Q: What is the target, and where does the starting binder sit on it? The binder is a nanobody, and residues are numbered sequentially along each chain shown.
Target: MFLPTCASCGVQVSLDCPLAQRTINIPCRGVRCGHAQCFDVYSYLGCHEATLEPSWCCPVCREKVFVQDIRVDVFTLNILIRAGARFNAVELRADGSCEFPTSGDDRNVSGGKDSSAKAEAAP
Starting binder: QVQLVETGGGLVQPGGSLRLSCTASGFTGSIYYMTWYRQAPGKQRELVAVILTINDDTNYTDSVRGRFTISRDNTKNMVYLQMNSLKPEDTAVYYCNVNQDNSWGQGTQVTVSS

Co-folded model of the target and the binder:
């Protein structure tokens, strides 16, 4: 869990819902949430409406998030559209800019049939 | 089969207003959220506005915030987009969607020019 320590520092957030473990469809937070990380509206509602004793707690900060407390985050939604399923995370900066992770490094190949896995394992 | 019909587009001068409407039919499940998108020639489709049906929370892309208002009619599965202070940059085909279904309507053309 990262928070910016200065104006130029970034925080990395996941584009996967912490509850559903898949790409967020409509990103939201509760009104009392103090974090950048979003969860998926549909997954949150489904989880709690299907449970006999629902907690209605944010999967990130554990604050109560009842239905009337849910707020959609268009900033994250635009990032999700730009990511186009290519990225599962983004770095957010205090000035509102964002940057997707650089996926590669120059790790070179080594012998084997699993060349893509070896490329990751051969930094 | 979900059917989406957008209406209300037209030609308007800068600073003018338009109200778009969208009717969703053929939907068999609950509608949890409704959205407006737009696509200008040669550009990718972009988000304009979203409304959650569960609490009527709304949000907007920055370029339209304060000028556009999304709303809905709970009883008719209709979503609206009130567009005020229109600019030439708002020229596009506007599309609605429900629950991010992969079905799309034909859209409605909005043209802002003198």
């Amino acid at each position: 869990m990262f928070l910016p320590t200065c104006a130029s520092c970034g925080v990395q957030v996941s584009l996967d819902c912490p509850l559903a473990q898949r790409t967020i469809n409509i990103p939201c937070r509760g009104v009392r949430c103090g974090h950048a990380q979003c969860f998926d509206v549909y997954s949150y509602l489904g989880c709690h409406e299907a449970t006999l004793e629902p907690s209605w707690c944010c999967p990130v900060c554990r604050e109560k998030v009842f239905v009337q407390d849910i707020r959609v985050d268009v900033f994250t939604l635009n990032i999700l559209i730009r990511a186009g399923a290519r990225f599962n995370a983004v770095e957010l900066r205090a000035d509102g800019s964002c940057e997707f992770p650089t996926s590669g490094d120059d790790r070179n190949v080594s012998g084997g049939k699993d060349s893509s896995a070896k490329a990751e394992a051969a930094p | 089969q979900v059917q989406l019909v957008e209406t209300g587009g037209g030609l308007v001068q800068p600073g003018g207003s338009l109200r778009l409407s969208c009717t969703a039919s053929g939907f068999t499940g609950s509608i949890y959220y409704m959205t407006w998108y737009r696509q200008a020639p040669g550009k990718q489709r972009e988000l304009v506005a979203v409304i959650l049906t569960i609490n009527d929370d709304t949000n907007y892309t920055d370029s339209v915030r304060g000028r556009f208002t999304i709303s809905r009619d709970n009883t008719k599965n209709m979503v609206y987009l009130q567009m005020n202070s229109l600019k030439p940059e708002d020229t596009a085909v506007y599309y609605c969607n429900v629950n991010q279904d992969n079905s799309w309507g034909q859209g409605t053309q909005v043209t802002v020019s003198s």

A: The target is an SP-RING-type domain-containing protein from the tick Amblyomma americanum, and the sequence may be only one domain of it. Nothing here has been measured: the structures and the verdicts on binding are all computed predictions.

The site combines target helices carrying Val41, Tyr42, Leu45, Val67 and Leu77, a strand at Ile70, Arg71 and Val72, and a loop at Asn25 and Ile26. It is largely greasy, with one positive charge at Arg71 and backbone groups open to hydrogen bonding. In the starting model, the binder's CDR2 covers the strand and neighboring helix residues, while Tyr33 in CDR1 and Gln100 in CDR3 meet the loop. Framework residue Leu47 rests against the target's Val74 and Leu77.

Q: The first round changes one CDR2 residue, Asn55Leu. What does the polar side chain do, and how does the swap fare?

A: The swap is predicted to destabilize the complex strongly, so the start remains the current lead. Asn55's side chain hydrogen-bonds to the target's backbone at Val67 and Ile70. Leucine cannot make such bonds, which probably explains the drop, though the model gives no reliable placement for the variant.

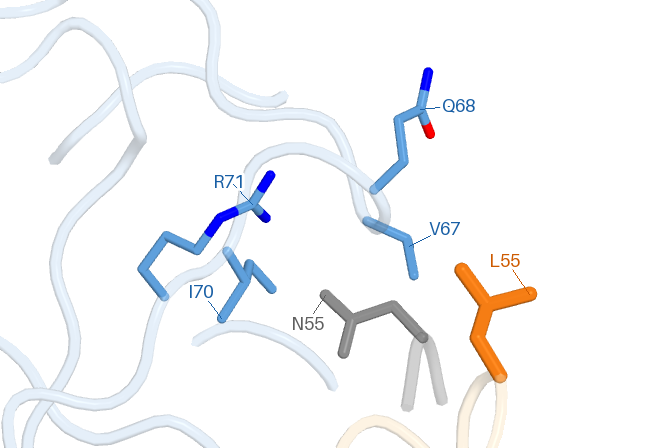
Asn55Leu in close-up, with the old side chain gray, the new one orange, and the target's Val67, Gln68, Ile70 and Arg71 blue. Only one of the repeated predictions is pictured each time, with dashes for its possible hydrogen bonds; some don't hold up in repeat predictions, and the text doesn't count them.

Q: Next come three swaps together: Ile31Leu in CDR1, Ile54Leu in CDR2 and Asn99Tyr in CDR3. What happens?

A: The trio scores far below the current lead and is dropped. Beforehand, Ile54 nestles against the target's Leu45 and Val67, while Ile31 and Asn99 have no steady contact. The variant's pose is too uncertain to read, so neither the contacts nor this round can say which swap is responsible.

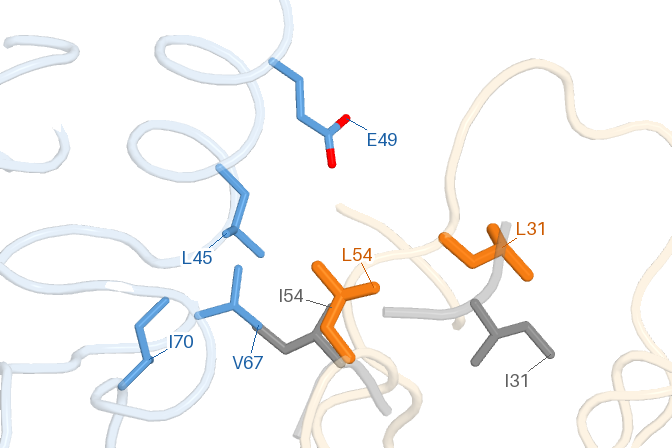
Close-up of Ile54Leu and Ile31Leu, with the target's Leu45, Glu49, Val67 and Ile70.

Q: Asn99Tyr can also be tried alone on the starting design. Does the aromatic ring find anything to touch?

A: This swap is predicted to be tolerated, with no real change in score, and it is not carried forward. Neither Asn99 nor Tyr99 holds a steady contact with the target. Leu52 gains a contact with the target's Ile70, but that brings no visible benefit. A side chain that meets nothing plausibly changes little.

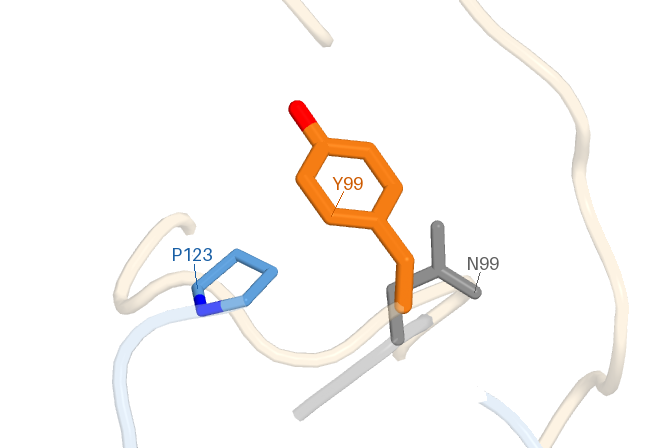
Close-up of Asn99Tyr, with the target's Pro123.

Q: Another round joins Tyr32Leu in CDR1, Asp57Met in CDR2 and Gln100Val in CDR3. What is at stake?

A: The calculation strongly disfavors this combination, and the current lead stands. Tyr32 sits against the target's Tyr42, Gln100 against Asn25 and Ile26, and Asp57 forms a salt bridge with Arg71 as well as a hydrogen bond to Val72's backbone. Methionine has no charge to offer Arg71, a likely part of the loss, but the three effects cannot be separated and the new pose is unreliable.

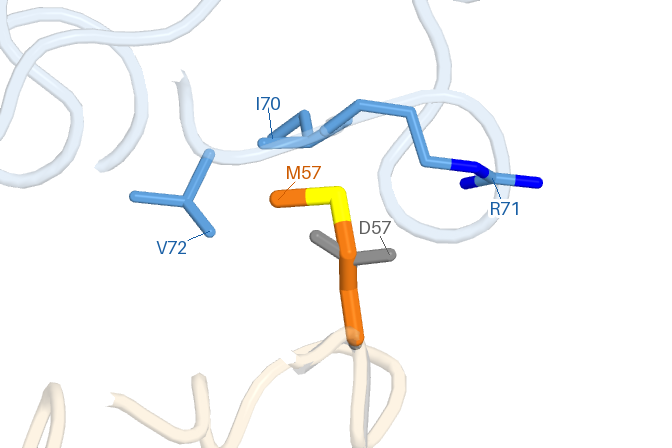
Close-up of Asp57Met, the variant laid onto the earlier design's pose, with the target's Ile70, Arg71 and Val72.

Q: What about Tyr32Gln, Leu52Val and Asp57Asn, where aspartate gives way to its uncharged near-twin?

A: Together they underperform in silico by a wide margin and are discarded. Asn57 resembles aspartate in size but lacks the negative charge that pairs with the target's Arg71. That may contribute, yet Leu52 also loses bulk where it meets Val41 and Val72, and Tyr32 loses its ring beside Tyr42. With no dependable pose, the blame stays shared.

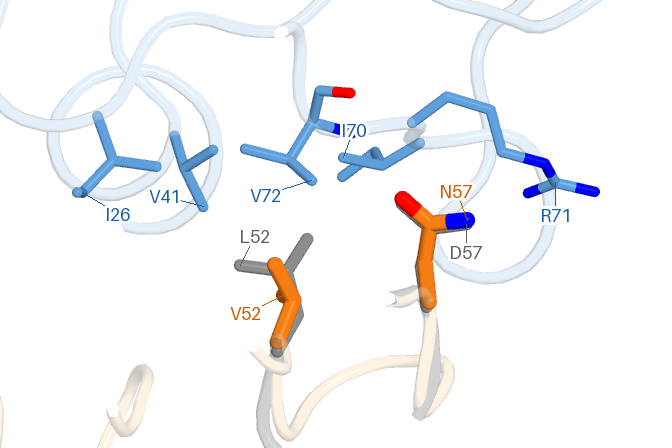
Close-up of Asp57Asn and Leu52Val, the variant laid onto the earlier design's pose, with the target's Ile26, Val41, Ile70, Arg71 and Val72.

Q: Ile54Leu now goes alone into the starting design. Does the shape of this CDR2 side chain matter?

A: Hardly, here: the variant scores level with the current lead and is not adopted. Leu54 keeps the contacts with the target's Leu45 and Val67, as expected of two greasy side chains of equal size. A few contacts appear elsewhere, including Asn99 against Tyr42, without moving the score.

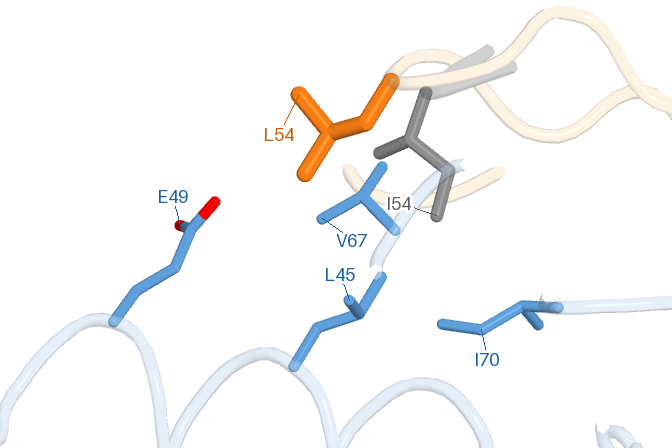
Close-up of Ile54Leu, with the target's Leu45, Glu49, Val67 and Ile70.

Q: In CDR3, Gln100Arg exchanges a neutral polar side chain for a longer, charged one. How does it do?

A: It is predicted to be advantageous, and Arg100 enters the current lead. Gln100 only rests against the target's Asn25 and Ile26. Arg100 keeps both contacts, reaches Leu77, and hydrogen-bonds through its side chain to Asn25's backbone. Its greater length probably makes the wider reach possible.

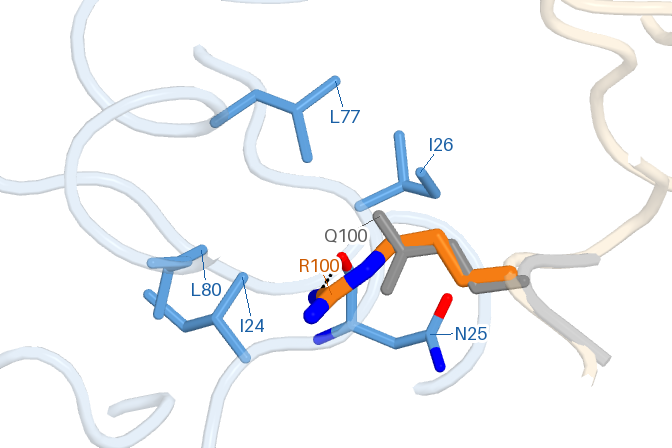
Close-up of Gln100Arg, the old binder laid onto the new pose, with the target's Ile24, Asn25, Ile26, Leu77 and Leu80.

Q: With Arg100 in place, the next round combines Tyr33His, Asn55Val and Arg100Tyr. What does the model make of it?

A: It ranks the triple far below the current lead, which is kept. Tyr33 hydrogen-bonds to the target's Asn25 and Arg100 to that residue's backbone, while Asn55 bonds to the backbone of Val67 and Ile70. Valine's side chain cannot replace Asn55's bonds, a plausible share of the damage. The pose is unreliable, so the share owed to each swap is unknown.

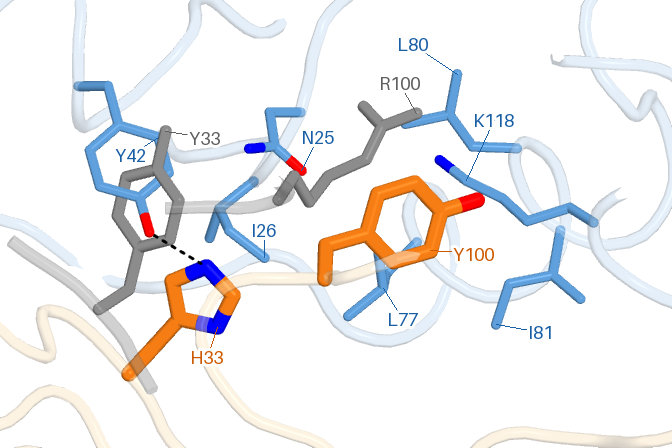
Close-up of Arg100Tyr and Tyr33His, with the target's Asn25, Ile26, Tyr42, Leu77, Leu80, Ile81 and Lys118.

Q: Ile54Leu is neutral in the starting design. What does it do beside Arg100?

A: Here it is predicted to be heavily damaging, and Ile54 stays. Leu54 still touches the target's Leu45 and Val67. The one recorded loss is elsewhere, between Leu47 and Asn78. That seems too little to account for so large a drop, so the contacts leave it unexplained.

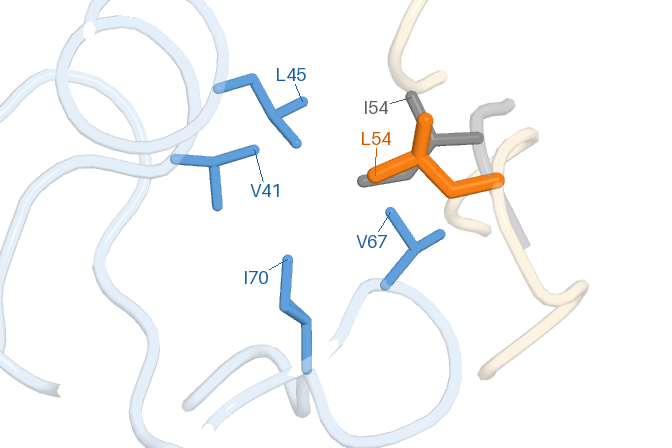
Close-up of Ile54Leu, with the target's Val41, Leu45, Val67 and Ile70.

Q: And Asn99Tyr, also neutral earlier, on this same lead?

A: It falls far below the current lead in silico and is rejected. Asn99 makes only marginal contact with the target's Asn25, and Tyr99 finds no steady partner. Arg100 gains a hydrogen bond to Ile24's backbone, but Tyr33 loses its bond to Asn25 and Leu47 its contact with Asn78. The bulky ring may disturb its neighbors without earning a contact of its own.

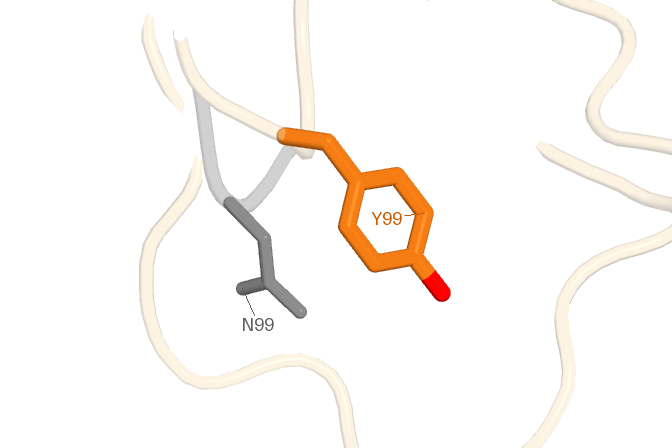
Close-up of Asn99Tyr, the old binder laid onto the new pose; no target residue is close enough to be drawn.

Q: Now Asp57Tyr in CDR2 is combined with Asn99Thr and Arg100Phe in CDR3. Can aromatic rings take over from charged groups?

A: Not on this evidence: the variant is predicted to destabilize the complex, though less drastically than many others, and the lead is unchanged. Tyr57 keeps contact with the target's Arg71 and a hydrogen bond to Val72's backbone, but the salt bridge is gone. Phe100 moves to Arg22, Asn25 and Tyr42 and has no side-chain group for hydrogen bonding. Thr99 has no steady contact, and the pose shifts. Lost polar pairing is a reasonable suspect, but no single swap can be blamed.

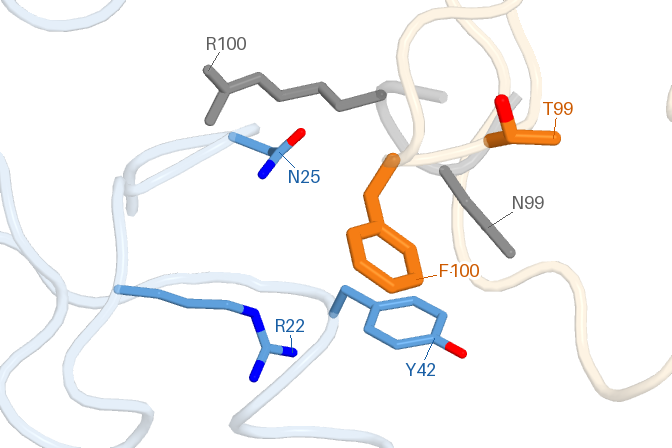
Close-up of Arg100Phe and Asn99Thr, the old binder laid onto the new pose, with the target's Arg22, Asn25 and Tyr42.

Q: Arg100Gly strips the side chain from this CDR3 position. How much does the arginine matter?

A: A great deal, by this calculation: the swap is strongly disfavored and Arg100 is retained. Gly100 has no steady contact, so the hydrogen bond to Asn25's backbone and the contacts with Asn25, Ile26 and Leu77 all vanish. The binder also shifts, and Leu47 leaves Asn78. With no side chain, glycine has nothing to reach the loop with, the likeliest cause.

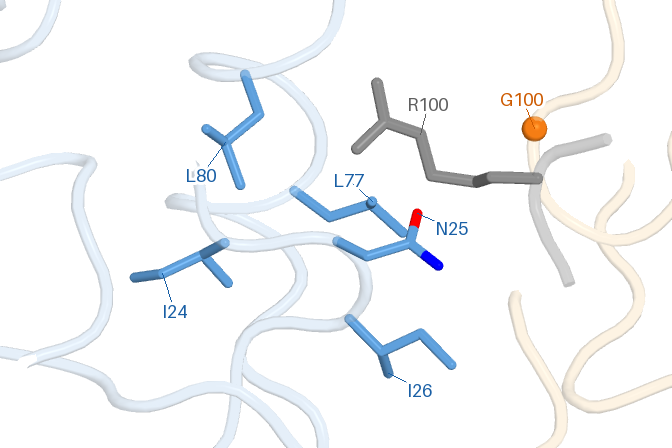
Close-up of Arg100Gly, with the target's Ile24, Asn25, Ile26, Leu77 and Leu80.

Q: Asp57Tyr gets a round of its own on the current lead. What does it show?

A: The swap scores far below the lead, so Asp57 remains. Tyr57 lies against the target's Arg71 and Val72 but loses both the salt bridge and the hydrogen bond to Val72's backbone. Tyr33 and Leu52 pick up new greasy contacts as the pose shifts, evidently without compensating. The missing negative charge opposite Arg71 is the simplest explanation.

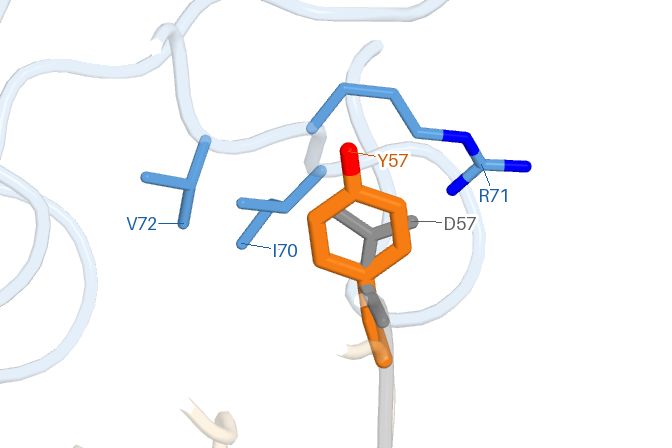
Close-up of Asp57Tyr, with the target's Ile70, Arg71 and Val72.

Q: Next, Tyr33Arg, Leu52Val and Arg100Lys go in together. Does a second positive charge near the loop suit the site?

A: The combination is predicted to be severely damaging and goes no further. Tyr33 and Arg100 both work on the target's Asn25 and Ile26, while Leu52 rests on Val72. A charged Arg33 seems a poor match for greasy Ile26, but that is only one possible cause among three swaps, and the model offers no trustworthy pose.

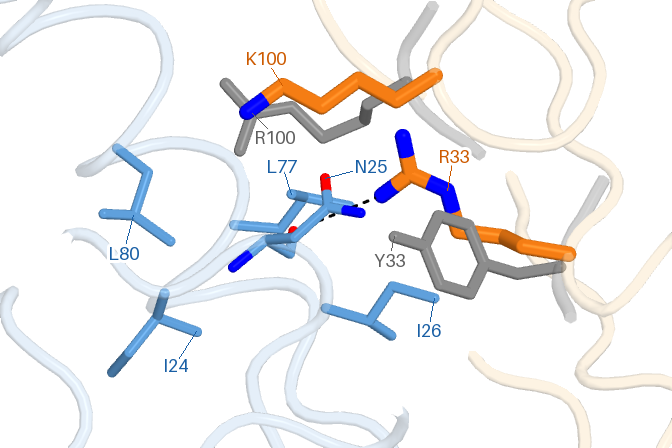
Close-up of Arg100Lys and Tyr33Arg, with the target's Ile24, Asn25, Ile26, Leu77 and Leu80.

Q: Tyr33Leu gives the same CDR1 position a smaller, purely greasy side chain, at the cost of a hydroxyl. What follows?

A: The swap outperforms the current lead in silico, and Leu33 is carried forward. Tyr33's hydrogen bond to the target's Asn25 disappears, but Arg100 now makes one there. Leu33 keeps the contact with Ile26, and both Leu52 and Ile54 gain Ile70. A compact hydrophobic side chain probably suits Ile26 well.

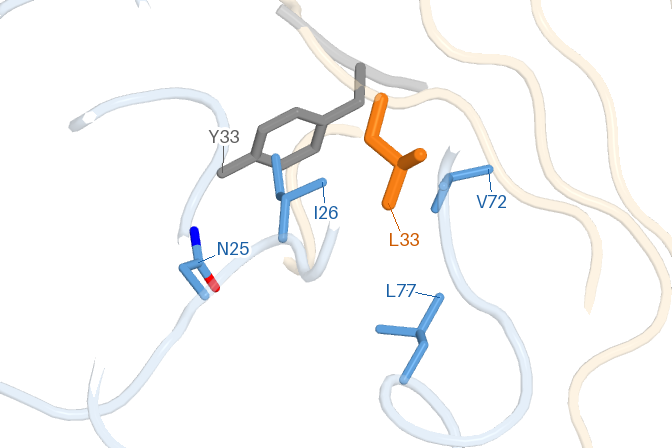
Close-up of Tyr33Leu, with the target's Asn25, Ile26, Val72 and Leu77.

Q: Ile31Leu, Ile54Leu and Asn99Tyr return as a trio, now on a lead with Leu33 and Arg100. Does the background change the answer?

A: Yes: the trio is now favored by the calculation, and all three swaps join the current lead. Leu31 sits against the target's Tyr42, and its backbone hydrogen-bonds there too. Leu54 holds Leu45 and Val67 but gives up Ile70. Tyr99, idle in earlier rounds, reaches Ile26, Leu77 and Ile81 and hydrogen-bonds to Asn25's backbone. The pose shifts, and Tyr32 loses its contacts with Tyr42 and Leu45. Tyr99's large aromatic surface finally has greasy partners, which may help, but the gain belongs to the set.

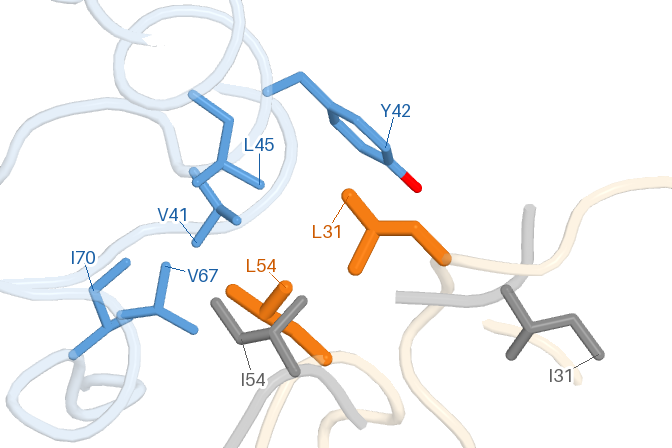
Close-up of Ile54Leu and Ile31Leu, with the target's Val41, Tyr42, Leu45, Val67 and Ile70.

Q: Tyr32Met, Asn55Leu and Arg100Lys are next. Which contacts do they put at risk?

A: They put several at risk, and the variant ranks far below the lead, which holds. Leu55 loses the hydrogen bonds to the backbone of the target's Val67 and Ile70. Lys100 bonds to Asn25 but no longer to Ile24's backbone, and residue 32 has only a glancing contact with Tyr42 either way. The pose shifts, and Leu47, Val50 and Leu54 each lose a contact. Leucine's inability to hydrogen-bond at position 55 is a likely contributor, not a proven sole cause.

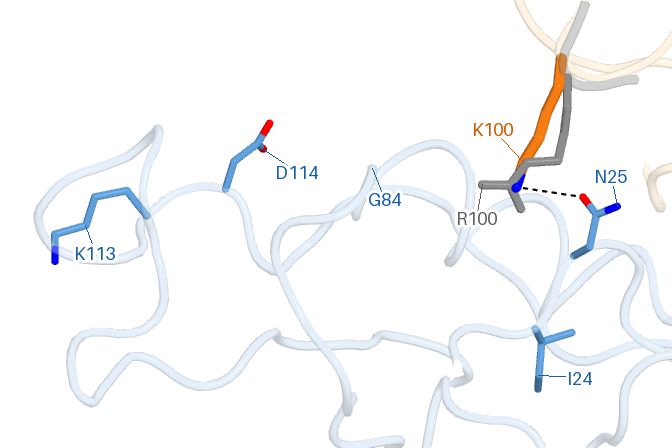
Close-up of Arg100Lys, with the target's Ile24, Asn25, Gly84, Lys113 and Asp114.

Q: Leu54His places a polar ring in the CDR2 spot facing the target's Leu45 and Val67. How is it received?

A: Badly: the complex is predicted to be much less stable, and Leu54 stays. His54 turns to Gln68, touching it and hydrogen-bonding to its backbone, but abandons Leu45 and Val67 in a different overall pose. A polar side chain is probably a poor substitute in this greasy spot.

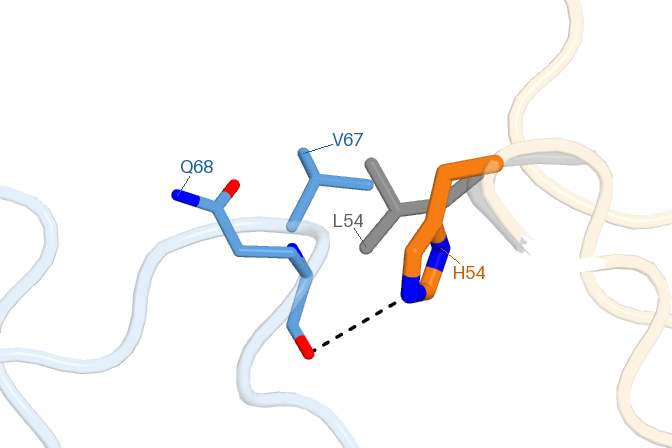
Close-up of Leu54His, the old binder laid onto the new pose, with the target's Val67 and Gln68.

Q: Leu54Tyr tests a larger aromatic side chain there. Does it fit?

A: The model says no, placing it far below the current lead, which is unchanged. Tyr54 also ends up against the target's Gln68 and loses Leu45 and Val67. Tyr32 gains Leu45, but Leu31 loses both its contact and its backbone hydrogen bond with Tyr42, and Leu47 loses Asn78. Tyrosine is probably too big to sit where leucine does.

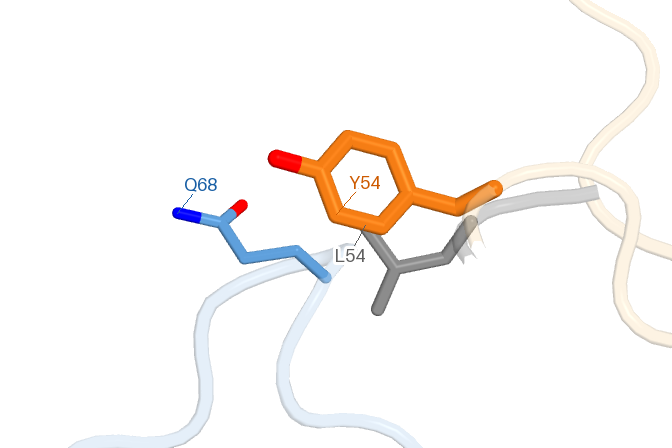
Close-up of Leu54Tyr, the old binder laid onto the new pose, with the target's Gln68.

Q: Which design is the overall best, and how does it differ from the start?

A: It is the lead carrying Ile31Leu, Tyr33Leu, Ile54Leu, Asn99Tyr and Gln100Arg. It is predicted to bind far better than the start, with a confidently modelled interface.
Final binder: QVQLVETGGGLVQPGGSLRLSCTASGFTGSLYLMTWYRQAPGKQRELVAVILTLNDDTNYTDSVRGRFTISRDNTKNMVYLQMNSLKPEDTAVYYCNVYRDNSWGQGTQVTVSS

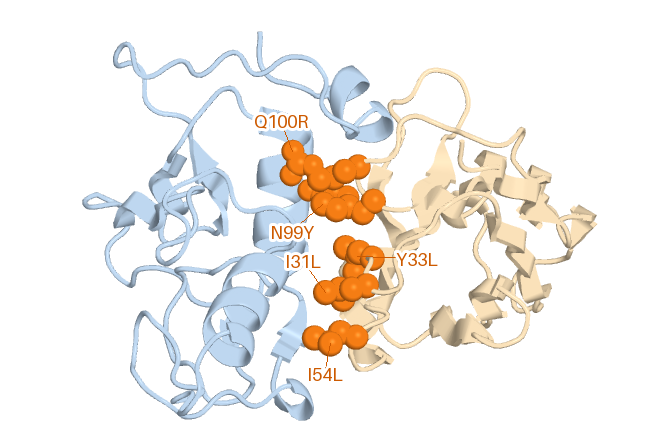
The whole final complex, with the target pale blue, the binder pale orange, and the side chains that differ from the start as orange spheres.

Q: What, then, does this target want from a binder?

A: In CDR2, the predictions favor a polar side chain at 55 that can hydrogen-bond to the target's backbone at Val67 and Ile70; every leucine or valine there scores far lower, once in isolation. They favor a negative charge at 57 opposite Arg71. Tyrosine alone fails there, and methionine and asparagine fail in company. Position 54 wants a compact greasy side chain against Leu45 and Val67, not histidine or tyrosine, while the choice between isoleucine and leucine depends on the background.

Around the Asn25 and Ile26 loop, they favor leucine at 33 and arginine at 100. Losing the side chain at 100 is costly, whereas lysine, tyrosine and phenylalanine there are tested only alongside other swaps. Tyrosine at 99 pays off only in the set with Leu31 and Leu54, on a lead that already has Leu33 and Arg100, so its own worth is unsettled, as is Leu31's.

Leu47, Val50 and Asn59 contact the target throughout the final model but are never varied, so their importance is inferred from contacts alone. Changes at 32 and 52 appear only in losing combinations, which makes caution sensible but proves little. The broad advice is to match grease with grease, keep the charge facing Arg71 and the hydrogen bonds to the backbone, and retest a neutral or failed swap when its neighbors change.